# Mutating a minibinder against a Fusobacterium thioesterase family protein

The target is a thioesterase family protein from Fusobacterium.

Target sequence: MKDGLKEGMKLTHTKIVGSEETAAKIASGTLEVYGTPYLVAFMEKTSLDIVAPFLDENESTVGIAMNMKHLRANKVGDEISCESTLVKIEGRKLTFEVKAMYKDIVIGEGVHERFVIDVNKFLSKLN

Starting binder sequence: DPLLDRPFDSSLSVRAYPYLDEDGRRRGGAVIKVESNDPADRALLERFGREEVALMARAYDIILDELDQ

In silico complex, binder last:
Amino acid sequence: MKDGLKEGMKLTHTKIVGSEETAAKIASGTLEVYGTPYLVAFMEKTSLDIVAPFLDENESTVGIAMNMKHLRANKVGDEISCESTLVKIEGRKLTFEVKAMYKDIVIGEGVHERFVIDVNKFLSKLN
Amino acid sequence: DPLLDRPFDSSLSVRAYPYLDEDGRRRGGAVIKVESNDPADRALLERFGREEVALMARAYDIILDELDQ
């Protein structure tokens, strides 16, 4: 891993809730609201993108924990944001705090953990 | 209006743990705990996330083996 990754680094992503990202699409009902698994994915993507510039070509990260709350419904077309903060580095283990917003309203928050891996070494051991 | 309903105060926790024997020693393998206060989310994760949870457990087991070296 390249030098320069530090605790306190932040990244904010924005996106529009898509018609394919609703609870109805994941068979959790007929509601056309942003599904929790997609919010989790958005939190993960925002977190891993903090680290991506510091990864060597043969490196990636894998998620090992997500503890989050989904606090508000959003409709298709809503513009939401997620801020991730790298709050702890413990060797190859990385801990992020994540907060998702719609306008000035917190729609989700949590803690996410990732581990830095060597891609080829990791894949050779995955069955 | 069902579109105005929030997800109830929904929480989701997914975490990998080392598999430990009764003496607290690591034996290899990993356990994934999934907790949700939404019955629909829990059932969904247990049915449709089984392969992803298994991959997460395997990934963590590989990581732990590398750290032991």
């Amino acid at each position: 891993m390249k030098d320069g990754l530090k605790e306190g680094m932040k990244l904010t992503h924005t996106k529009i809730v898509g018609s394919e990202e609703t609870a109805a699409k994941i068979a959790s009902g007929t509601l056309e609201v942003y599904g929790t698994p997609y919010l989790v994915a958005f939190m993960e993507k925002t977190s891993l993108d903090i680290v991506a510039p510091f990864l060597d070509e043969n490196e990636s990260t894998v998620g090992i924990a997500m503890n989050m709350k989904h606090l508000r419904a959003n409709k298709v077309g809503d513009e939401i944001s997620c801020e991730s903060t790298l709050v702890k580095i413990e060797g190859r283990k990385l801990t992020f705090e994540v907060k998702a917003m719609y306008k000035d309203i917190v729609i989700g928050e949590g803690v996410h953990e990732r581990f830095v891996i060597d891609v080829n070494k990791f894949l050779s051991k995955l069955n | 209006d069902p579109l105005l309903d929030r997800p109830f105060d929904s929480s989701l926790s997914v975490r990998a743990y080392p598999y430990l024997d009764e003496d607290g020693r690591r034996r290899g393998g990993a356990v994934i705990k999934v907790e949700s206060n939404d019955p629909a989310d829990r059932a969904l994760l247990e049915r449709f996330g089984r392969e992803e949870v298994a991959l997460m457990a395997r990934a963590y087991d590989i990581i732990l083996d590398e750290l032991d070296q």

Every structure and every change in binding described here is a computed prediction, and none has been measured.

1. With p.Tyr60Asp, the binder's predicted binding is greatly improved over the starting design. Tyr60, in the binder's helix, rests against target Ile64, whereas the short, charged aspartate finds no lasting partner. Along the binder's strand, Ser10, Ser11 and Val14 gain contacts with target Thr36, Lys69 and Met66, respectively, while the helix gives up contacts with target Ile117, Lys125 and Leu126. The benefit may come from a better seated strand, since nothing at position 60 itself explains it. This variant becomes the incumbent, the design on which further mutations are made.

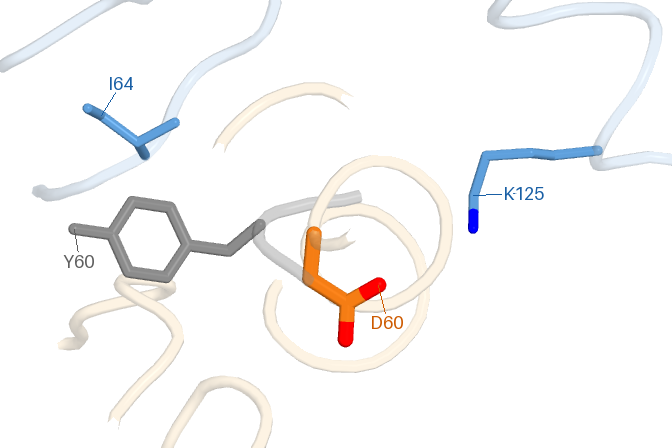
The p.Tyr60Asp site, with the old side chain in gray, the new one in orange, and target Ile64 and Lys125 in blue. Each close-up shows one of several predicted models, with close polar atoms joined by dashes; some don't hold up in repeat predictions, and the text doesn't count them.

2. The p.Glu52Ser variant is expected to be a much weaker binder than the incumbent. Binder Glu52 sits in the helix close to target Glu44, so removing its negative charge might seem helpful. Yet the serine variant cannot be placed on the target with confidence. The contacts do not explain this result, and Glu52 stays.

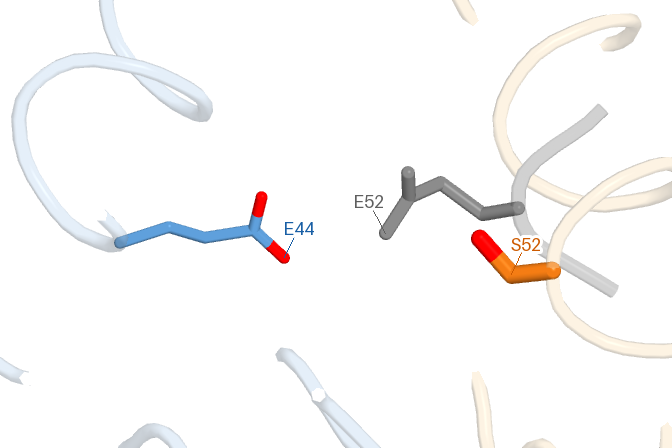
The p.Glu52Ser site with target Glu44.

3. Introducing p.Val14Asp sharply reduces predicted binding. Val14, in the binder's strand, pairs its backbone with that of target Met66 and also nestles against that residue. With aspartate, no reliable arrangement of the complex emerges. Valine favors strands and suits a nonpolar neighbor, so the likely problem is a charged, poor strand former beside methionine. The incumbent is retained.

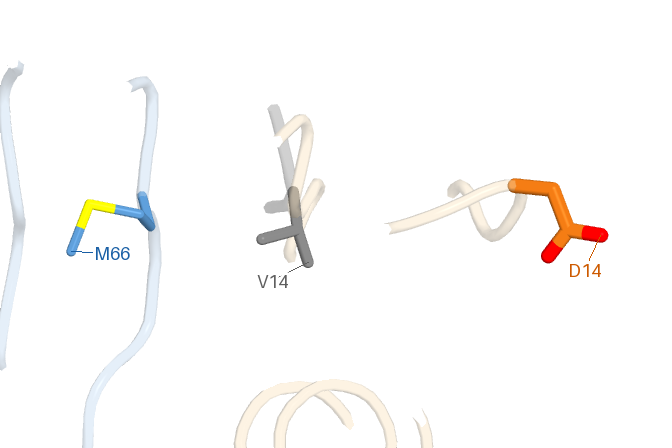
The p.Val14Asp variant laid onto the earlier design's pose, with target Met66.

4. Together, p.Asp41Glu and p.Gln69Leu reduce predicted binding. Asp41, in the binder's helix, fits against target Thr36 and hydrogen bonds with it, including with its backbone. The longer glutamate keeps the hydrogen bonds but loses the close fit, and binder Ala16 and Leu44 lose touch with target Ile64 and Ala23. Position 69, at the binder's end, has no stable partner in either form. This hints that side-chain length matters at position 41, although the mutations are not separated. Neither is kept.

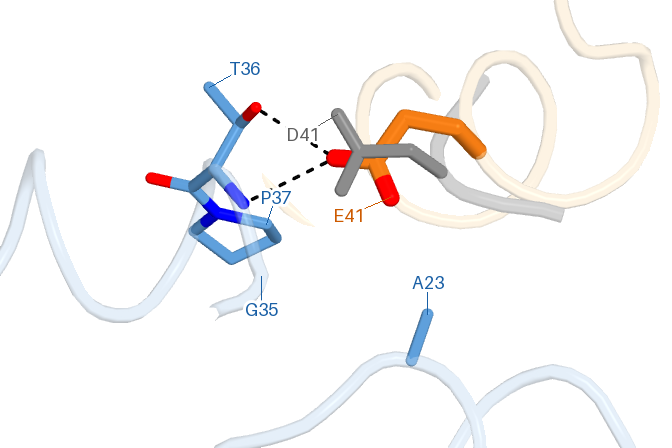
The p.Asp41Glu site with target Ala23, Gly35, Thr36 and Pro37.

5. A variant carrying p.Asp41Leu and p.Glu66Trp is expected to be a far weaker binder. In the incumbent's helix, Asp41 hydrogen bonds to target Thr36, while Glu66 forms a salt bridge with target Arg92 and lies against target Phe115. Leucine has no side-chain hydrogen bonding group, tryptophan has no negative charge, and the variant's placement becomes uncertain. Either loss could be responsible, and both mutations are dropped.

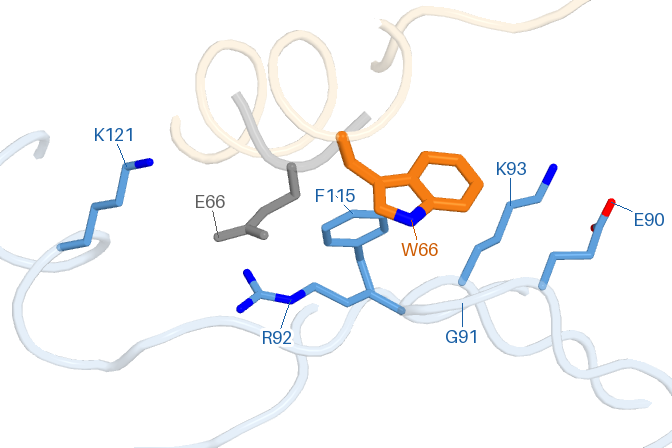
The p.Glu66Trp site with nearby target residues, including Arg92, Lys93, Phe115 and Lys121.

6. Combining p.Pro18Ala with p.Ala59Tyr greatly improves predicted binding. Ala59, in the binder's helix, touches target Val62 and Phe122. Tyrosine keeps these partners and reaches target Ile64 too, although binder Ile62 and Leu67 lose contact with target Lys121 and Phe115. The aromatic ring plausibly covers this nonpolar surface better than a methyl group. Binder position 18 has no lasting target contact before or after, but removing proline could help the strand keep a regular shape. Credit belongs to the pair, and both enter the incumbent.

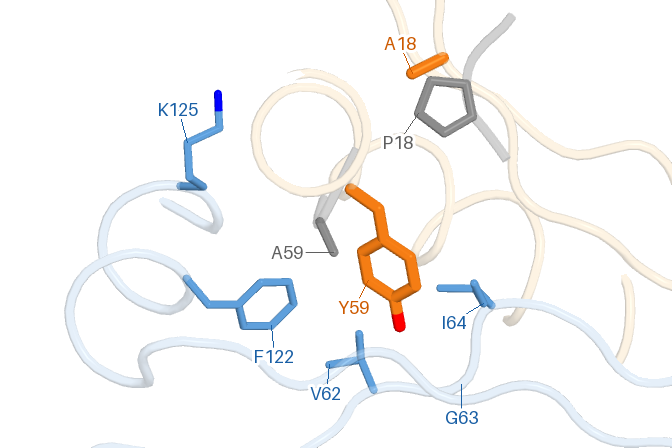
The p.Ala59Tyr and p.Pro18Ala sites with target Val62, Gly63, Ile64, Phe122 and Lys125.

7. With p.Ser13Arg and p.Leu44Phe, predicted binding is greatly reduced. Ser13, in the binder's strand, only grazes target Met66 and Asn67, while Leu44, in its helix, sits against target Ala23 and Pro37. Both replacements add bulk, but the modelled complex is too uncertain to show how either is accommodated. The incumbent stands.

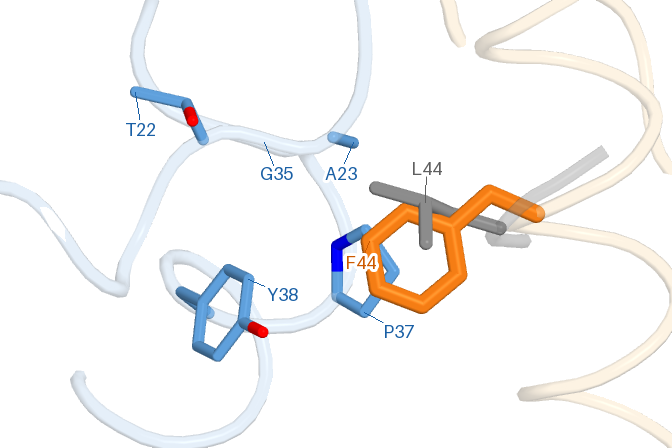
The p.Leu44Phe site with target Thr22, Ala23, Gly35, Pro37 and Tyr38.

8. On its own, p.Leu44Phe is expected to give a weaker binder. The ring keeps contact with target Pro37 but exchanges target Ala23 for Tyr38. Salt bridges appear elsewhere, from binder Asp65 and Glu66 to target Lys125 and Lys121, without rescuing the variant. A large, rigid ring seems to fit this spot less well than leucine, which is retained.

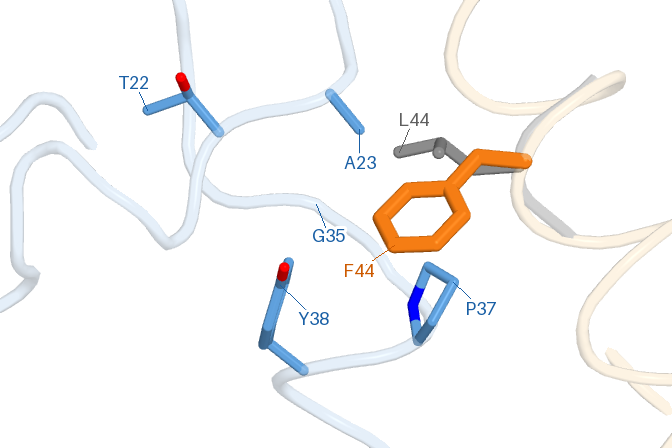
The single mutation p.Leu44Phe among target residues including Ala23, Pro37 and Tyr38.

9. Taken alone, p.Ser13Arg also reduces predicted binding. Arginine lies against target Asn67 more fully than serine does, so lost contact is not an evident explanation. A long, charged side chain may be awkward beside the paired strands. Each half of variant 7 is thus unfavorable by itself, consistent with the larger loss when they are combined. The binder keeps Ser13.

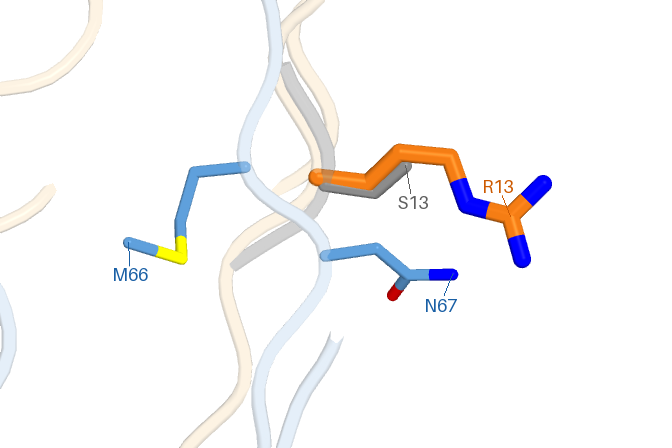
The p.Ser13Arg site with target Met66 and Asn67.

10. The variant with p.Asp9Tyr and p.Asp60Tyr is expected to be a much stronger binder. Asp9, in the loop before the binder's strand, only brushes target His70. Tyrosine there lies against target Lys69 and Leu71, whose hydrocarbon portions can suit an aromatic ring. The second mutation restores the original Tyr60 and its contact with target Ile64. Binder Met56 gains target Ala65, and binder Tyr59 and Ile62 reach target Leu126, while contacts with target Arg72, Lys75 and Ile117 are lost. Because removing Tyr60 is favorable in variant 1, its return may depend on the new neighbor Tyr59, or Tyr9 may supply the gain. Both mutations are carried forward.

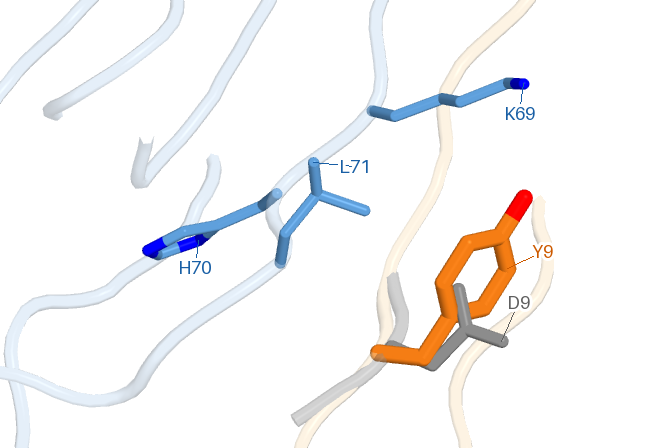
The p.Asp9Tyr site with target Lys69, His70 and Leu71.

11. Pairing p.Leu4Ala with p.Tyr59Thr leaves predicted binding about unchanged. Binder loop position 4 loses its faint contact with target Ala73 and Asn74. Threonine at binder position 59 still meets target Val62 and Phe122, though it no longer reaches Leu126. An aromatic ring therefore appears dispensable in this setting, a reason for caution in crediting variant 6 to tyrosine alone. Neither mutation is adopted.

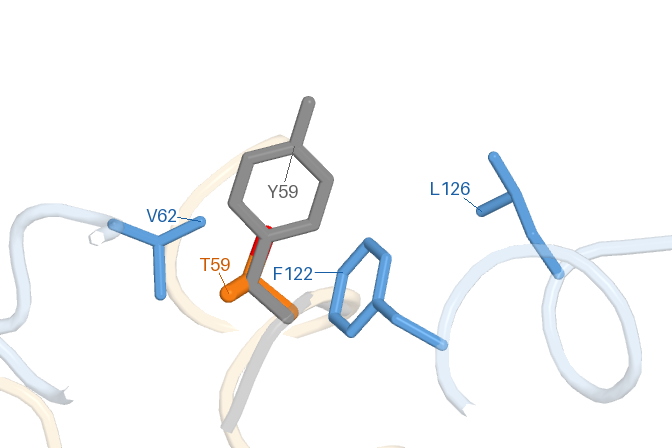
The p.Tyr59Thr site with target Val62, Phe122 and Leu126.

12. Predicted binding is essentially unchanged by p.Leu4Ile. Where leucine only skims the target, isoleucine settles against target Arg72 and Tyr102 and makes a backbone hydrogen bond to Arg72. Binder Asp1 also gains a salt bridge with target Lys75. These additions bring no clear benefit, perhaps because holding a terminal loop in place has a cost of its own. The incumbent keeps Leu4.

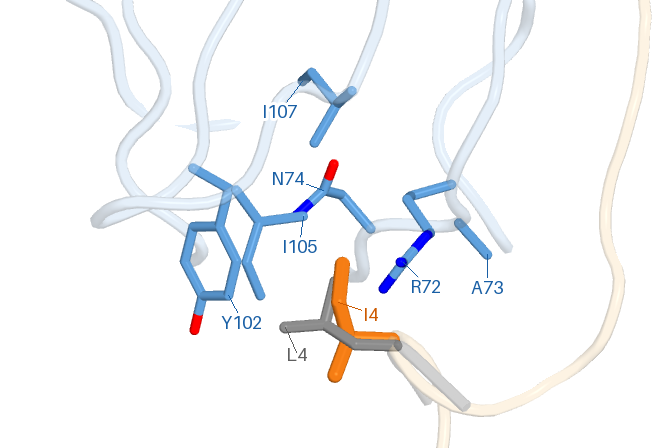
The p.Leu4Ile site with target residues including Arg72, Ala73, Asn74 and Tyr102.

13. The mutation p.Ile62Asp is expected to make a weaker binder. Ile62, in the binder's helix, leans on Phe122, Lys125 and Leu126 of a target helix. Aspartate trades this for a salt bridge with target Lys125 and a backbone hydrogen bond to target Arg92. Binder Met56, Tyr59 and Tyr60 also lose contacts, and target Lys93 comes near the like-charged binder Arg15 while pairing with binder Asp68. The new polar interactions apparently cannot replace the nonpolar fit, and the mutation is discarded.

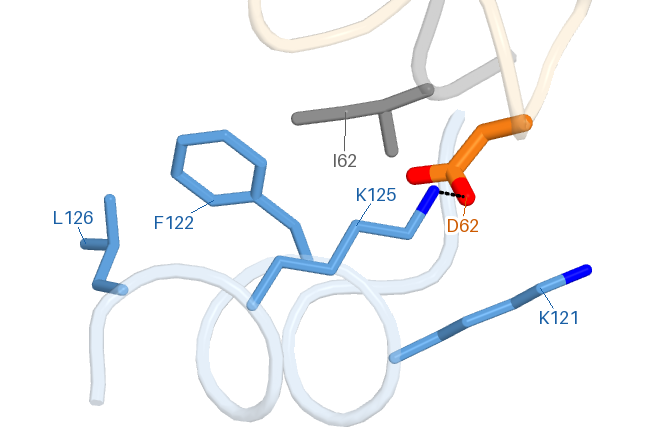
The p.Ile62Asp site with target Lys121, Phe122, Lys125 and Leu126.

14. With p.Leu4Glu and p.Val14Thr, predicted binding stays about the same. Binder Glu4 finds no persistent partner. Binder Thr14 preserves the backbone pairing with target Met66 and exchanges valine's nonpolar contact for a further hydrogen bond to that backbone. Threonine is uncharged and branched like valine, which may explain why it is tolerated where aspartate is not. The incumbent remains in place.

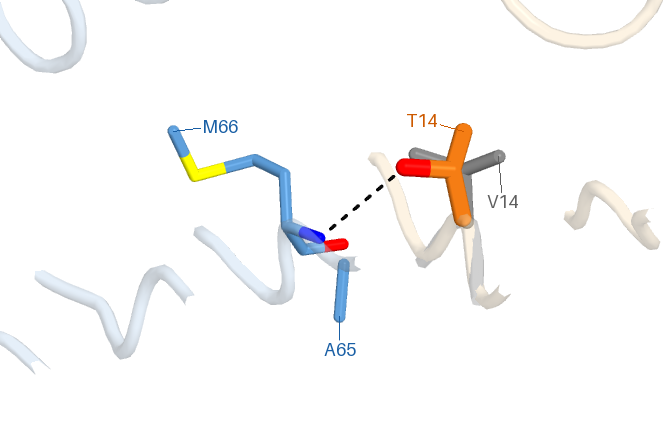
The p.Val14Thr site with target Ala65 and Met66.

15. Making p.Phe8Tyr and p.Ser13Thr together reduces predicted binding. In the binder's loop, Tyr8 keeps phenylalanine's contacts with target His70, Arg72 and Ala73, adds Val33, and pairs its backbone with target Leu71. Binder Thr13 hydrogen bonds to target Asn67, and binder Asp1 forms a salt bridge with target Lys75. These gains do not account for the outcome. Replacing Ser13 again accompanies a loss, but neither mutation is isolated here, and both are set aside.

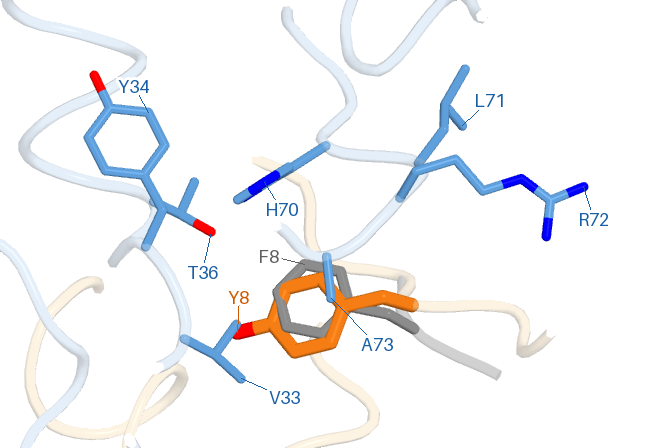
The p.Phe8Tyr site with target residues including Val33, His70, Leu71, Arg72 and Ala73.

16. A variant with p.Leu3Phe and p.Ile62Leu is expected to bind about as well as the incumbent. Binder Leu3 hardly reaches target Leu31 and Val33, whereas phenylalanine engages them along with target Ala73, Asn74 and Lys75. Leucine at binder position 62 keeps isoleucine's partners, target Phe122, Lys125 and Leu126. Set beside variant 13, this suggests that nonpolar character matters more there than exact branching. Neither mutation is carried forward.

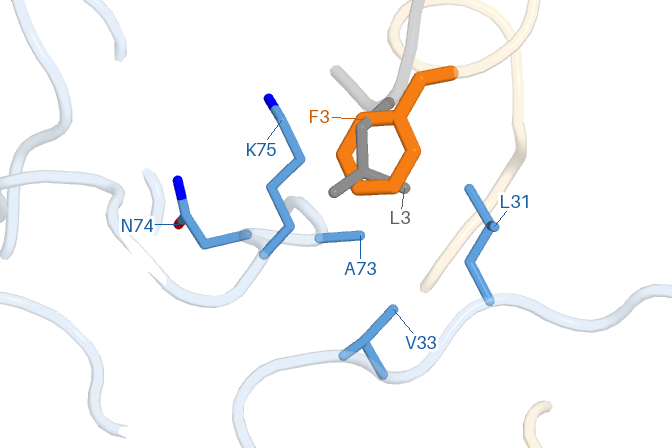
The p.Leu3Phe site with target Leu31, Val33, Ala73, Asn74 and Lys75.

17. After p.Leu44Val, predicted binding is roughly unchanged. Valine maintains leucine's contacts with target Ala23 and Pro37. Elsewhere, binder Ala40 loses target Ala23 and binder Leu3 gains target Val33. This site seems to accept a smaller aliphatic side chain more readily than the ring of variant 8, but the incumbent is not displaced.

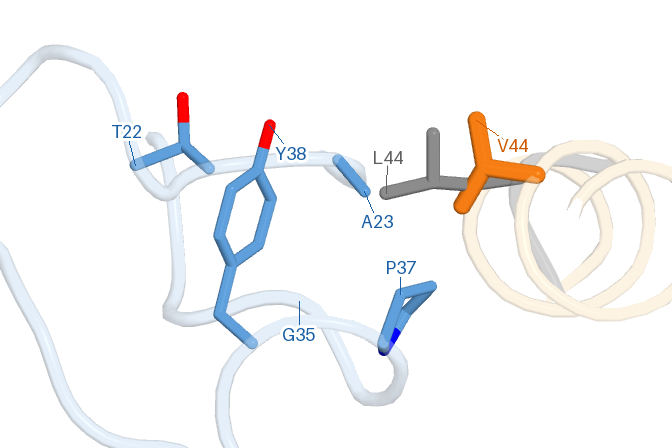
The p.Leu44Val site with target Thr22, Ala23, Gly35, Pro37 and Tyr38.

The best design overall is variant 10, which has a confidently modelled interface and is expected to be a much stronger binder than the starting design. It carries p.Asp9Tyr, p.Pro18Ala and p.Ala59Tyr, with position 60 back to its original tyrosine.

Final binder sequence: DPLLDRPFYSSLSVRAYAYLDEDGRRRGGAVIKVESNDPADRALLERFGREEVALMARYYDIILDELDQ

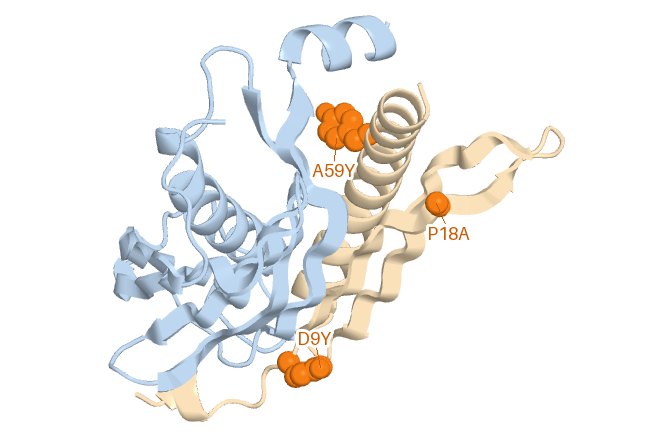
The whole final complex, with the target in pale blue, the binder in pale orange, and side chains that differ from the start as orange spheres.

Against this target, the predictions favor a binder strand whose backbone at positions 10, 12, 14 and 16 pairs with target His70, Met68, Met66 and Ile64, with binder Arg15 forming a salt bridge to target Glu113. Binder position 14 suits an uncharged, branched residue such as valine or threonine, and position 13 fares best as serine among the residues tried. In the preceding loop, binder Phe8 and Tyr9 cover the target stretch from Lys69 to Ala73. The binder's Tyr9, Ala18 and Tyr59 all arrive in favorable pairs, so their individual worth remains open.

Along the binder's helix, the predictions favor uncharged side chains with nonpolar surface facing target Val62, Phe122 and Leu126: tyrosine or threonine at position 59, and isoleucine or leucine at 62. Binder Tyr60 meets target Ile64, but the evidence for its value is mixed. Binder position 44 suits leucine or valine against target Ala23 and Pro37. The favored designs also keep Asp41 for target Thr36, Glu66 for target Arg92, and Glu52 despite its like-charged neighbor.

The predictions argue against aspartate at binder positions 14 and 62, arginine at 13, phenylalanine at 44, serine at 52, and replacing both Asp41 and Glu66 with nonpolar residues. Variants with extra contacts from binder positions 3 and 4 show no clear predicted gain, so preserving the paired strand and the helix's nonpolar fit appears to matter more than enlarging the interface there.